Side-chain swaps in a nanobody against a bacterial OmpA-like domain-containing protein

Target sequence: MNEKETELLDTGKITVRDIKFETAKWNILPESYKVLDEVGTILIQWPELRVEIGGHADARGSDAYNHDLSHKRANSVLEYLTGKFPGISTSQYTAVGYGESQPVAPNTTVEGMAKNRRVEFKVLNTEVLKKEQERRRTLKKGE

Starting nanobody: QVQLVESGGGLVQPGRSLRLSCAASGYTSGFVYMAWYRQAPGKQRELVASIFSSGRTNYADSVKGRFTISRDNGKNTVYLQMNSLKPEDTAVYYCNVLVNLYWGQGTQVTVSS

Predicted starting complex, target first:
């Protein structure tokens, strides 16, 4: 089980910091397709999940600017995944921009700002995930 | 201040057509996602149709083949062509730009004989 799938099962979310966008824009740079495809491949293994795609910024720029930009970026990730993976649909997946409102590290350092610039794939119905993981553990034991 | 203005709702007989429009005022770019939702009395708001800036569309099963979503990026406007209307299409129709972020006030569509 890879690191992103382990993170999903342990925490109910996948955090990705290497999704790159054009500066001040919301188009996804092609170097990010590999990590997005990896996330999509994991998520389709769990077809009943409801997932929030959360965009997050560092503290550079105004709150309003970062909220709008992060929302547009989250919508671009939704567009990419729903276009690439038929099992990912807007009926179960949503997009939210949080701007700079939920830092996970200090915005006073380069390293902290880099950690805050991220996309989170958060499971909204974690009871489904836990139930399915227990079923898979039981099947493995029974082999 | 972003405002979405819907138009084109009304009362029509079953089998007839309506065309809904939604124009953004004060909003200039970044229309990655535009959609129409509807809410009937006592029911949850449901997706009817969505369209990405790429032109890729998605439809609720209940409206496939009858409704067509389209957009004019130059006018910041999304449309819903509703053909072969049924009584079960009766609802307030809401325009949405960017998933769950900007909403119009809604326009009533009533399909009744």
């Amino acid at each position: 089980m890879n690191e992103k799938e382990t993170e999903l099962l342990d925490t109910g979310k996948i955090t990705v910091r290497d999704i790159k966008f054009e500066t001040a824009k919301w188009n996804i740079l092609p170097e990010s397709y590999k990590v997005l495809d990896e996330v999509g491949t994991i998520l389709i293994q769990w077809p009943e999940l409801r997932v929030e795609i959360g965009g997050h910024a560092d503290a550079r720029g105004s709150d309003a600017y970062n909220h709008d930009l992060s929302h547009k970026r989250a919508n671009s990730v939704l567009e990419y995944l729903t276009g690439k993976f038929p099992g990912i649909s807007t009926s179960q997946y949503t997009a939210v921009g949080y701007g700079e409102s939920q830092p996970v590290a200090p915005n006073t350092t380069v390293e902290g700002m880099a950690k805050n610039r991220r996309v989170e794939f958060k499971v909204l119905n974690t009871e489904v995930l836990k139930k399915e993981q227990e079923r898979r553990r039981t099947l493995k034991k029974g082999e | 201040q972003v405002q979405l203005v819907e138009s084109g709702g009304g009362l029509v007989q079953p089998g007839r057509s309506l065309r809904l429009s939604c124009a953004a005022s004060g909003y200039t770019s970044g229309f990655v996602y535009m959609a129409w939702y509807r809410q009937a009395p006592g029911k949850q708001r449901e997706l009817v149709a969505s369209i990405f800036s790429s032109g890729r569309t998605n439809y609720a099963d209940s409206v496939k083949g009858r409704f067509t979503i389209s957009r004019d990026n130059g006018k910041n406007t999304v449309y819903l062509q509703m053909n072969s209307l049924k009584p079960e299409d009766t609802a307030v129709y809401y325009c949405n730009v960017l998933v769950n972020l900007y909403w119009g006030q809604g326009t009533q569509v009533t399909v009744s004989s």

The site covered a helical face of the target from His67 to Gly83, helical Thr90 and Ser91, a strand from Tyr93 to Val96, and Trp26 in a loop. Both chains are numbered sequentially, without antibody numbering. Every structure and outcome here was computed, and none was measured at the bench. Each candidate carried swaps in the working design, the best nanobody so far, and was compared with it.

Candidate 1 had histidine in place of Arg56 in CDR2, glutamate in place of Leu98 and isoleucine in place of Val99, both in CDR3. On the target, Arg56 had hydrogen-bonded to Thr82 and the Glu79 backbone, Leu98 had rested against Lys72 and Asn75, and Val99 against Thr94 and Ala95. I logged it as far worse in predicted binding. No reliable pose emerged, though histidine may have lacked arginine's reach.

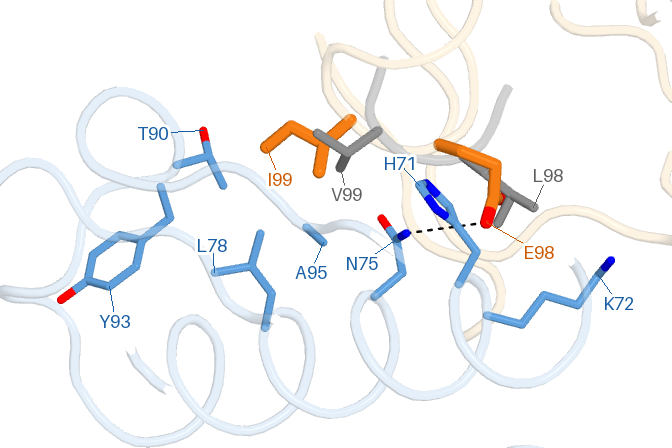
Isoleucine at 99 and glutamate at 98 near target His71, Lys72, Asn75 and Ala95, with old side chains gray, new ones orange and target residues blue. These views use one predicted model apiece and draw its polar contacts as dashes; only those that persist from model to model count as bonds in the text.

Candidate 2 changed CDR1, with serine in place of Gly30 and phenylalanine in place of Tyr33. The glycine had grazed the target's Trp26 and Lys72, the tyrosine its Asn75 and Thr90. As I read the prediction, this was a large loss for binding. The placement became uncertain, which such faint contacts did not explain.

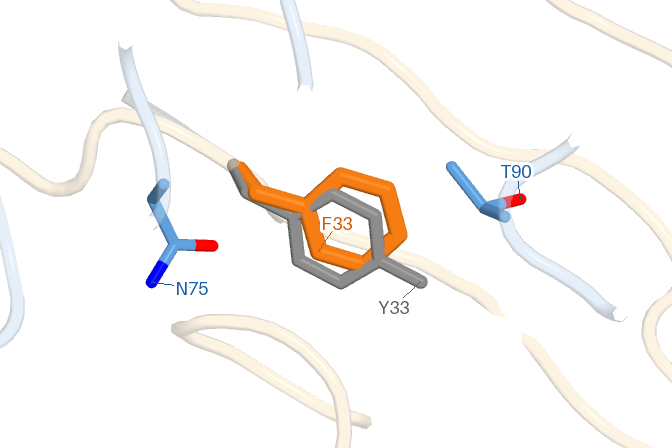
Phenylalanine in place of Tyr33, with target Asn75 and Thr90.

Candidate 3 put isoleucine in place of Val32, leucine in place of Phe52 and alanine in place of Val99. Val32 had leaned on the target's Asn75 and Glu79, Phe52 on Leu78, Glu79 and Thr90, and Val99 on the strand. It was classed as strongly reducing predicted affinity. No pose could be trusted; shrinking two nonpolar side chains may have left gaps.

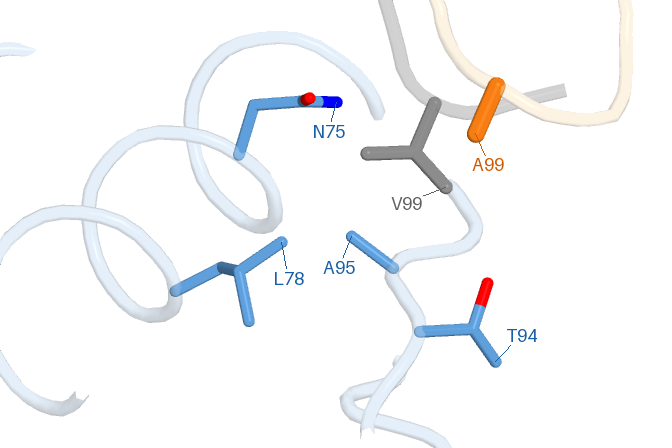
Alanine in place of Val99, overlaid on the earlier pose, with target Leu78, Thr94 and Ala95.

Candidate 4 had arginine in place of Tyr33, which skimmed the target's Asn75 and Thr90, and tyrosine in place of Leu101, which lay against its His67 and His71. The swaps were expected to weaken binding greatly. The complex was poorly defined, perhaps because of the added charge or the bulkier ring.

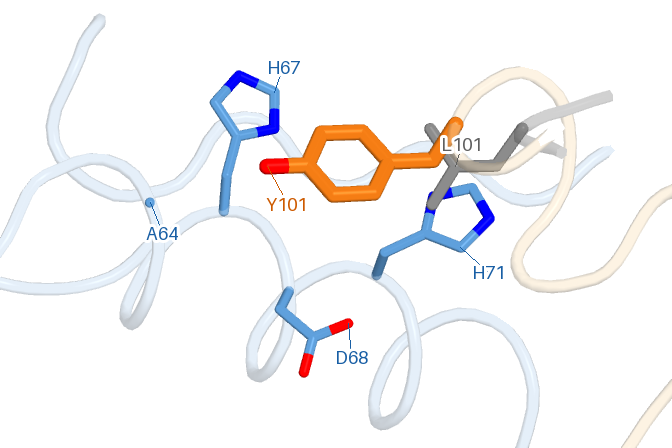
Tyrosine in place of Leu101, with target His67, Asp68 and His71.

Candidate 5 carried leucine in place of Arg56, phenylalanine in place of Leu98 and lysine in place of Tyr102. The old residues had met the target at Glu79, Thr82 and Gly83, at Lys72 and Asn75, and through a hydrogen bond to Asp68, respectively. It went down as far worse in modelled binding. There was no dependable pose. Leucine cannot donate arginine's side-chain hydrogen bonds, but no swap could be singled out.

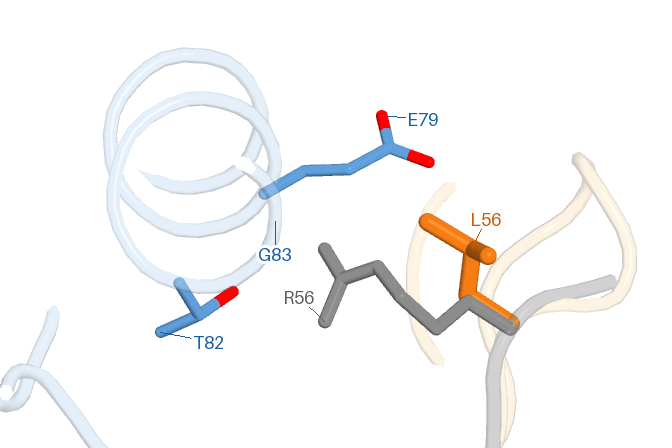
Leucine in place of Arg56, overlaid on the earlier pose, with target Glu79, Thr82 and Gly83.

Candidate 6 had aspartate in place of Ser29 and serine in place of Gly30. Ser29 had sat against the target's Trp26 and bonded through its backbone to Lys72; Gly30 only brushed them. To my eye the prediction was a heavy loss for binding. The nanobody found no clear position, possibly because aspartate brought negative charge near the target's Asp68.

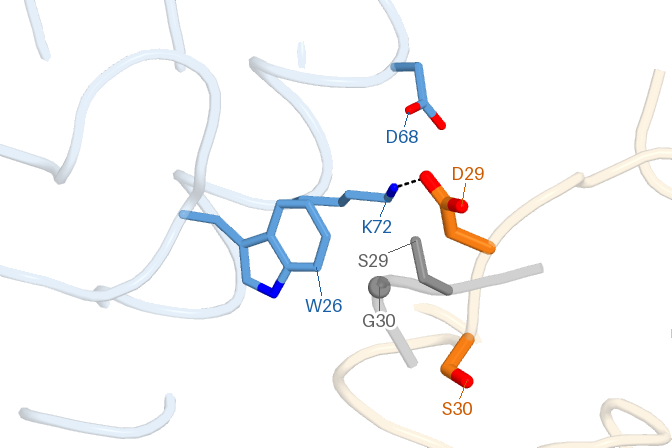
Aspartate at 29 and serine at 30, with target Trp26, Asp68 and Lys72.

Candidate 7 used asparagine in place of Arg56 and threonine in place of Tyr102, replacing hydrogen-bond partners of the target's Glu79 and Thr82 and of its Asp68. Its computed class was strongly affinity-reducing. The pose was unresolved. Both replacements were polar, but may have been too short to reach those partners.

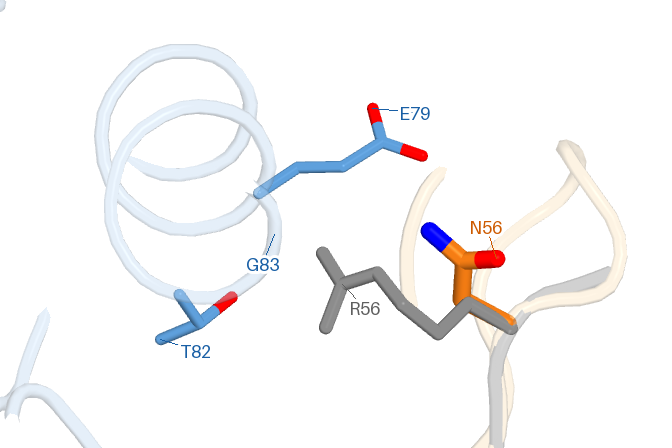
Asparagine in place of Arg56, overlaid on the earlier pose, with target Glu79, Thr82 and Gly83.

Candidate 8 had lysine in place of Phe52, whose ring covered the target's Leu78, Glu79 and Thr90, and serine in place of Leu101, next to its His67 and His71. Binding was expected to weaken sharply. No convincing complex formed, plausibly because both swaps gave up nonpolar surface.

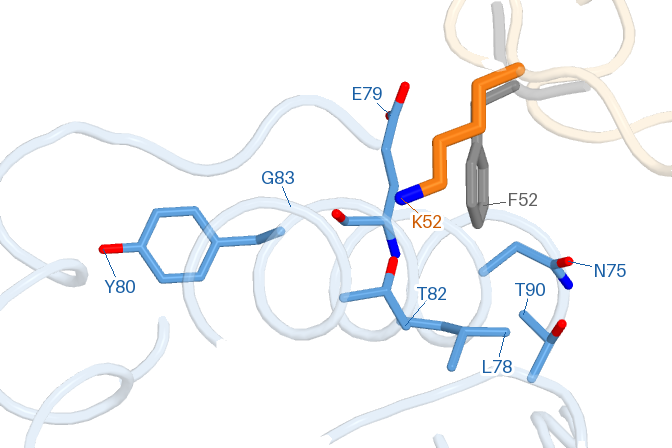
Lysine in place of Phe52, overlaid on the earlier pose, with target Leu78, Glu79 and Thr90.

Candidate 9 put histidine in place of Leu101 and asparagine in place of Tyr102, where CDR3 had touched the target's His67, His71 and Asp68. I recorded a far worse binding prediction. The docking was unreliable; smaller or more polar groups may have covered this end of the helix poorly.

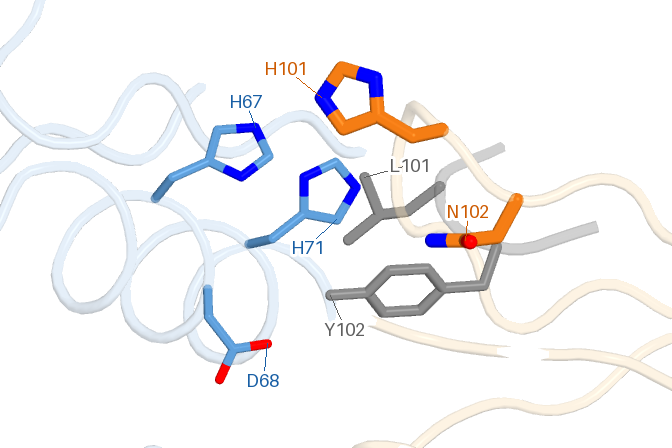
Histidine at 101 and asparagine at 102, overlaid on the earlier pose, with target His67, Asp68 and His71.

Candidate 10 combined aspartate in place of Ser29, tryptophan in place of Phe52 and proline in place of Leu101. These positions had faced the target's Trp26 and Lys72, its Leu78, Glu79 and Thr90, and its His67 and His71. I saw a large predicted loss for binding. With the pose in doubt, charge, ring size and proline's constrained backbone all remained possible causes.

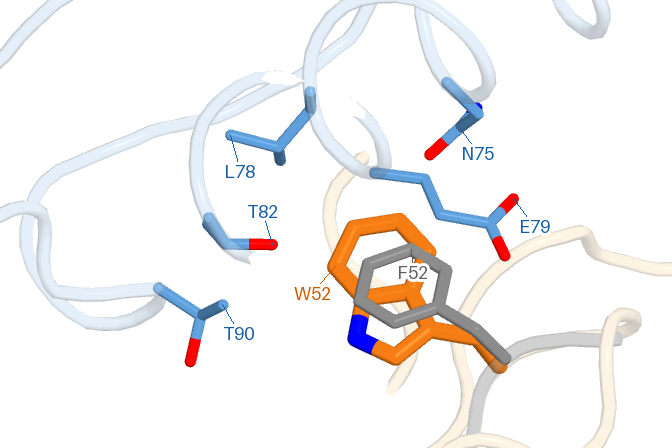
Tryptophan in place of Phe52, with target Leu78, Glu79 and Thr90.

Candidate 11 had aspartate in place of Leu98, beside the target's Lys72 and Asn75, and histidine in place of Val99, which lay on the strand and bonded through its backbone to His71 and Asn75. It fell in the class of greatly reduced predicted affinity. No firm pose resulted, perhaps because burying these polar groups cost more than they returned.

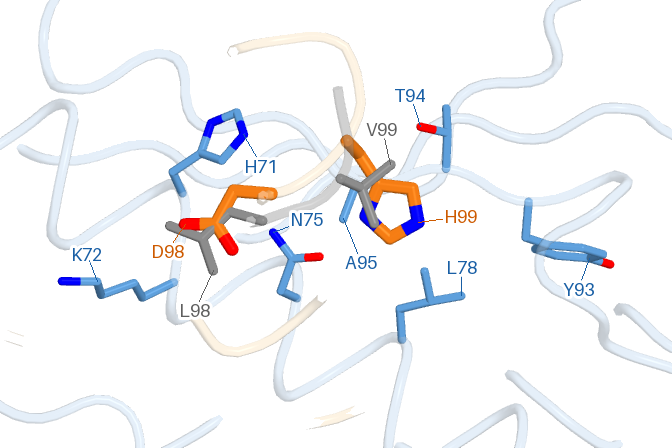
Histidine at 99 and aspartate at 98, with target His71, Lys72, Asn75 and Ala95.

Candidate 12 had valine in place of Phe52, isoleucine in place of Leu98 and arginine in place of Tyr102. On the target, the originals had engaged the patch around Leu78, the Lys72 and Asn75 pair, and Asp68. The set was expected to weaken binding severely. Its placement was doubtful, so any pairing of arginine with Asp68 could not be judged.

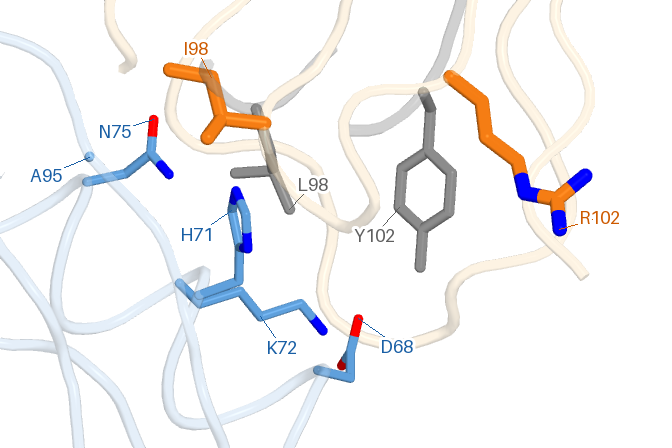
Isoleucine at 98 and arginine at 102, overlaid on the earlier pose, with target Asp68, Lys72 and Asn75.

Candidate 13 carried serine in place of Gly30, phenylalanine in place of Tyr33 and phenylalanine in place of Leu98. The first two positions had only skirted the target, while Leu98 lay against its Lys72 and Asn75. I logged it as far better in predicted binding, and it became the working design.

Phe98 kept leucine's contacts and reached the target's His71, Phe33 settled against Thr90, and Ser30 remained peripheral. Elsewhere, the nanobody's Tyr27 gained a hydrogen bond to Asp68, and Ser29 bonded to Asp68 and Lys72, giving up its backbone bond to the latter. Val32 lost its packing against Glu79, and Phe52 against Leu78. Candidate 2 differed only in retaining Leu98, so Phe98 made the difference in this background, probably by spreading a broad ring across the helix. It had not rescued candidate 5, and whether it needed the CDR1 swaps was untested.

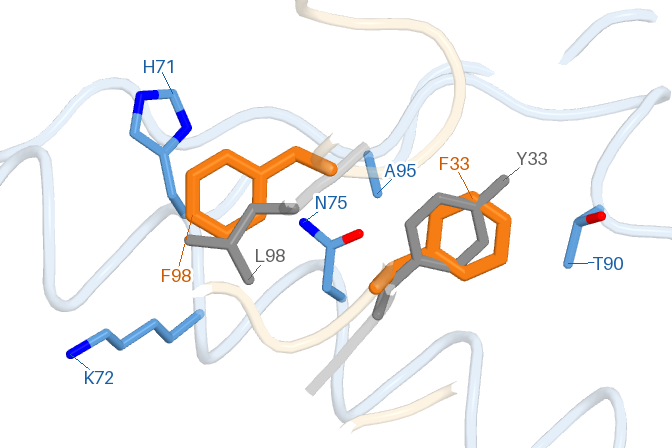
Phenylalanines at 98 and 33, with target His71, Lys72, Asn75 and Thr90.

Candidate 14 had tyrosine in place of Ser29, phenylalanine in place of Arg56 and phenylalanine in place of Tyr102. Ser29 had bonded to the target's Asp68 and Lys72, Arg56 to Glu79 and Thr82, and Tyr102 now just brushed His71. I read the prediction as a major loss for binding. The pose was uncertain; large rings probably could not reproduce the bonds at 29 and 56.

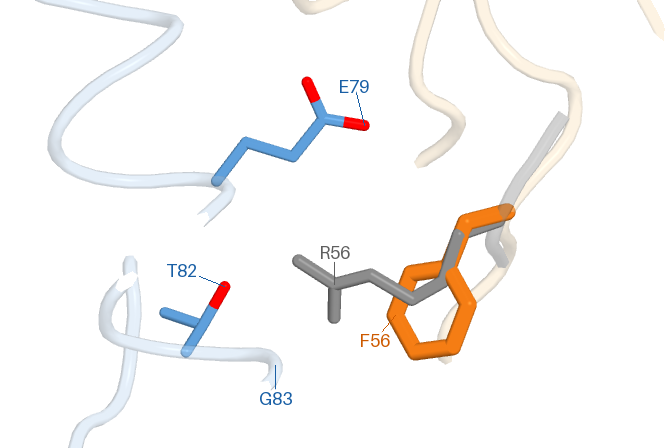
Phenylalanine in place of Arg56, overlaid on the earlier pose, with target Glu79, Thr82 and Gly83.

Candidate 15 put alanine in place of Ser30, lightly touching the target's Trp26, Asp68 and Lys72, and isoleucine in place of Phe98, which spanned His71, Lys72 and Asn75. It was classed as strongly lowering computed affinity. No credible pose remained. Losing the ring seemed the likelier cause, though it was not isolated.

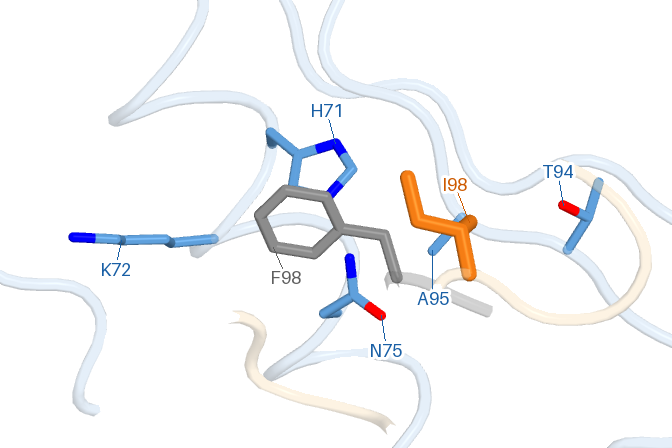
Isoleucine in place of Phe98, with target His71, Lys72 and Asn75.

Candidate 16 had glutamate in place of Phe98, again on the target's His71, Lys72 and Asn75, and tryptophan in place of Tyr102, at the fringe of His71. The pair was expected to weaken binding greatly. Glu98 hydrogen-bonded to His71 and Asn75 but no longer lay against Lys72, and Trp102 only grazed His71. The nanobody's Val99 lost backbone bonds to Asn75 and Ala95, and Leu101 came off Val96. The new bonds apparently could not make up for a poorly seated CDR3.

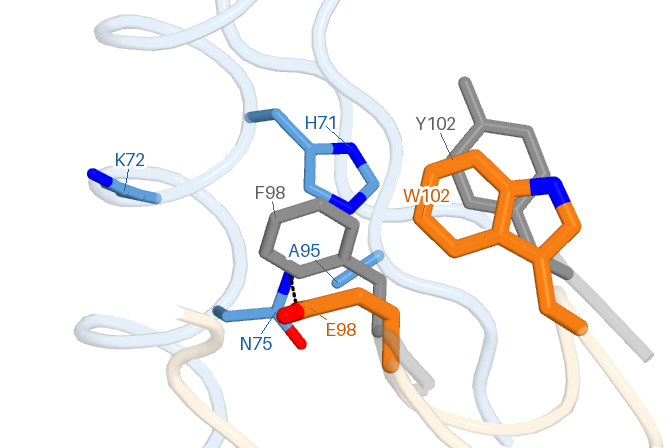
Glutamate at 98 and tryptophan at 102, with target His71, Lys72, Asn75 and Ala95.

Candidate 17 used aspartate in place of Tyr27, valine in place of Phe52 and phenylalanine in place of Tyr102. Tyr27 had bonded to the target's Asp68, Phe52 had rested on Glu79, and Tyr102 had skimmed His71. The entry was far worse for predicted binding. No pose was secure; aspartate may have repelled Asp68, and valine offered less surface than the ring.

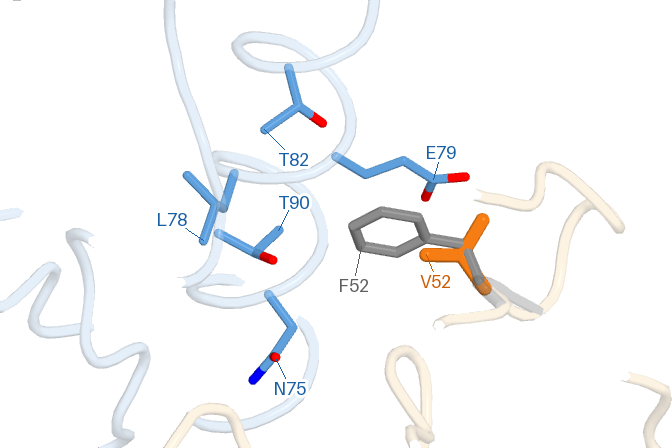
Valine in place of Phe52, overlaid on the earlier pose, with target Leu78, Glu79 and Thr90.

Candidate 18 had serine in place of Thr28, which made no lasting target contact, and valine in place of Leu101, which lay against the target's Val96. As I saw it, this was a predicted gain for binding, and both swaps were kept. Ser28 stayed free of the target, Val101 held the Val96 contact, and the nanobody's Val99 and Tyr102 gained packing against Ala95 and His71, respectively. Compact, strand-favoring valine may have let CDR3 sit closer, but neither swap was tested alone.

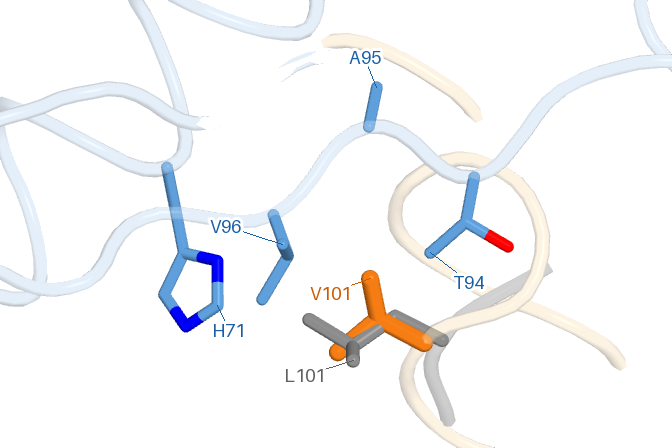
Valine in place of Leu101, with target His71, Ala95 and Val96.

Candidate 18 was the best overall, carrying Ser28, Ser30, Phe33, Phe98 and Val101. Its interface was confidently modelled and its predicted binding far better than the start's.

Final nanobody: QVQLVESGGGLVQPGRSLRLSCAASGYSSSFVFMAWYRQAPGKQRELVASIFSSGRTNYADSVKGRFTISRDNGKNTVYLQMNSLKPEDTAVYYCNVFVNVYWGQGTQVTVSS

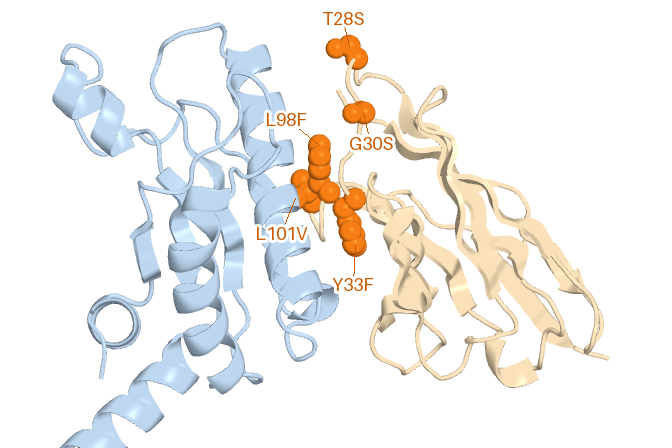
The final complex, with the target pale blue, the nanobody pale orange and side chains differing from the start as orange spheres.

For this target, the predictions favored an aromatic ring at nanobody position 98, across the target's His71, Lys72 and Asn75, alongside Ser30 and Phe33. They favored compact nonpolar residues along the target's strand: Val99 against Leu78, Thr90 and Ala95, with backbone bonds to Asn75 and Ala95, and Val101 against Val96. Between them, Asn100 bonded to the target's Tyr93 backbone. The nanobody's Phe33 and Phe52 covered Thr90, and Val32 met Lys72 and Asn75.

Around that core, the favored design had hydrogen-bonding side chains of suitable reach: Tyr27 and Ser29 for the target's Asp68, Ser54 for Glu79, Arg56 for Thr82 and the Glu79 backbone, and Tyr102 for His71. The predictions argued against acidic residues at 27, 29 or 98, and against replacing Phe52, Arg56, Val99 or Tyr102. Those swaps always came in combinations, so these cautions apply more firmly to the combinations than to any single position.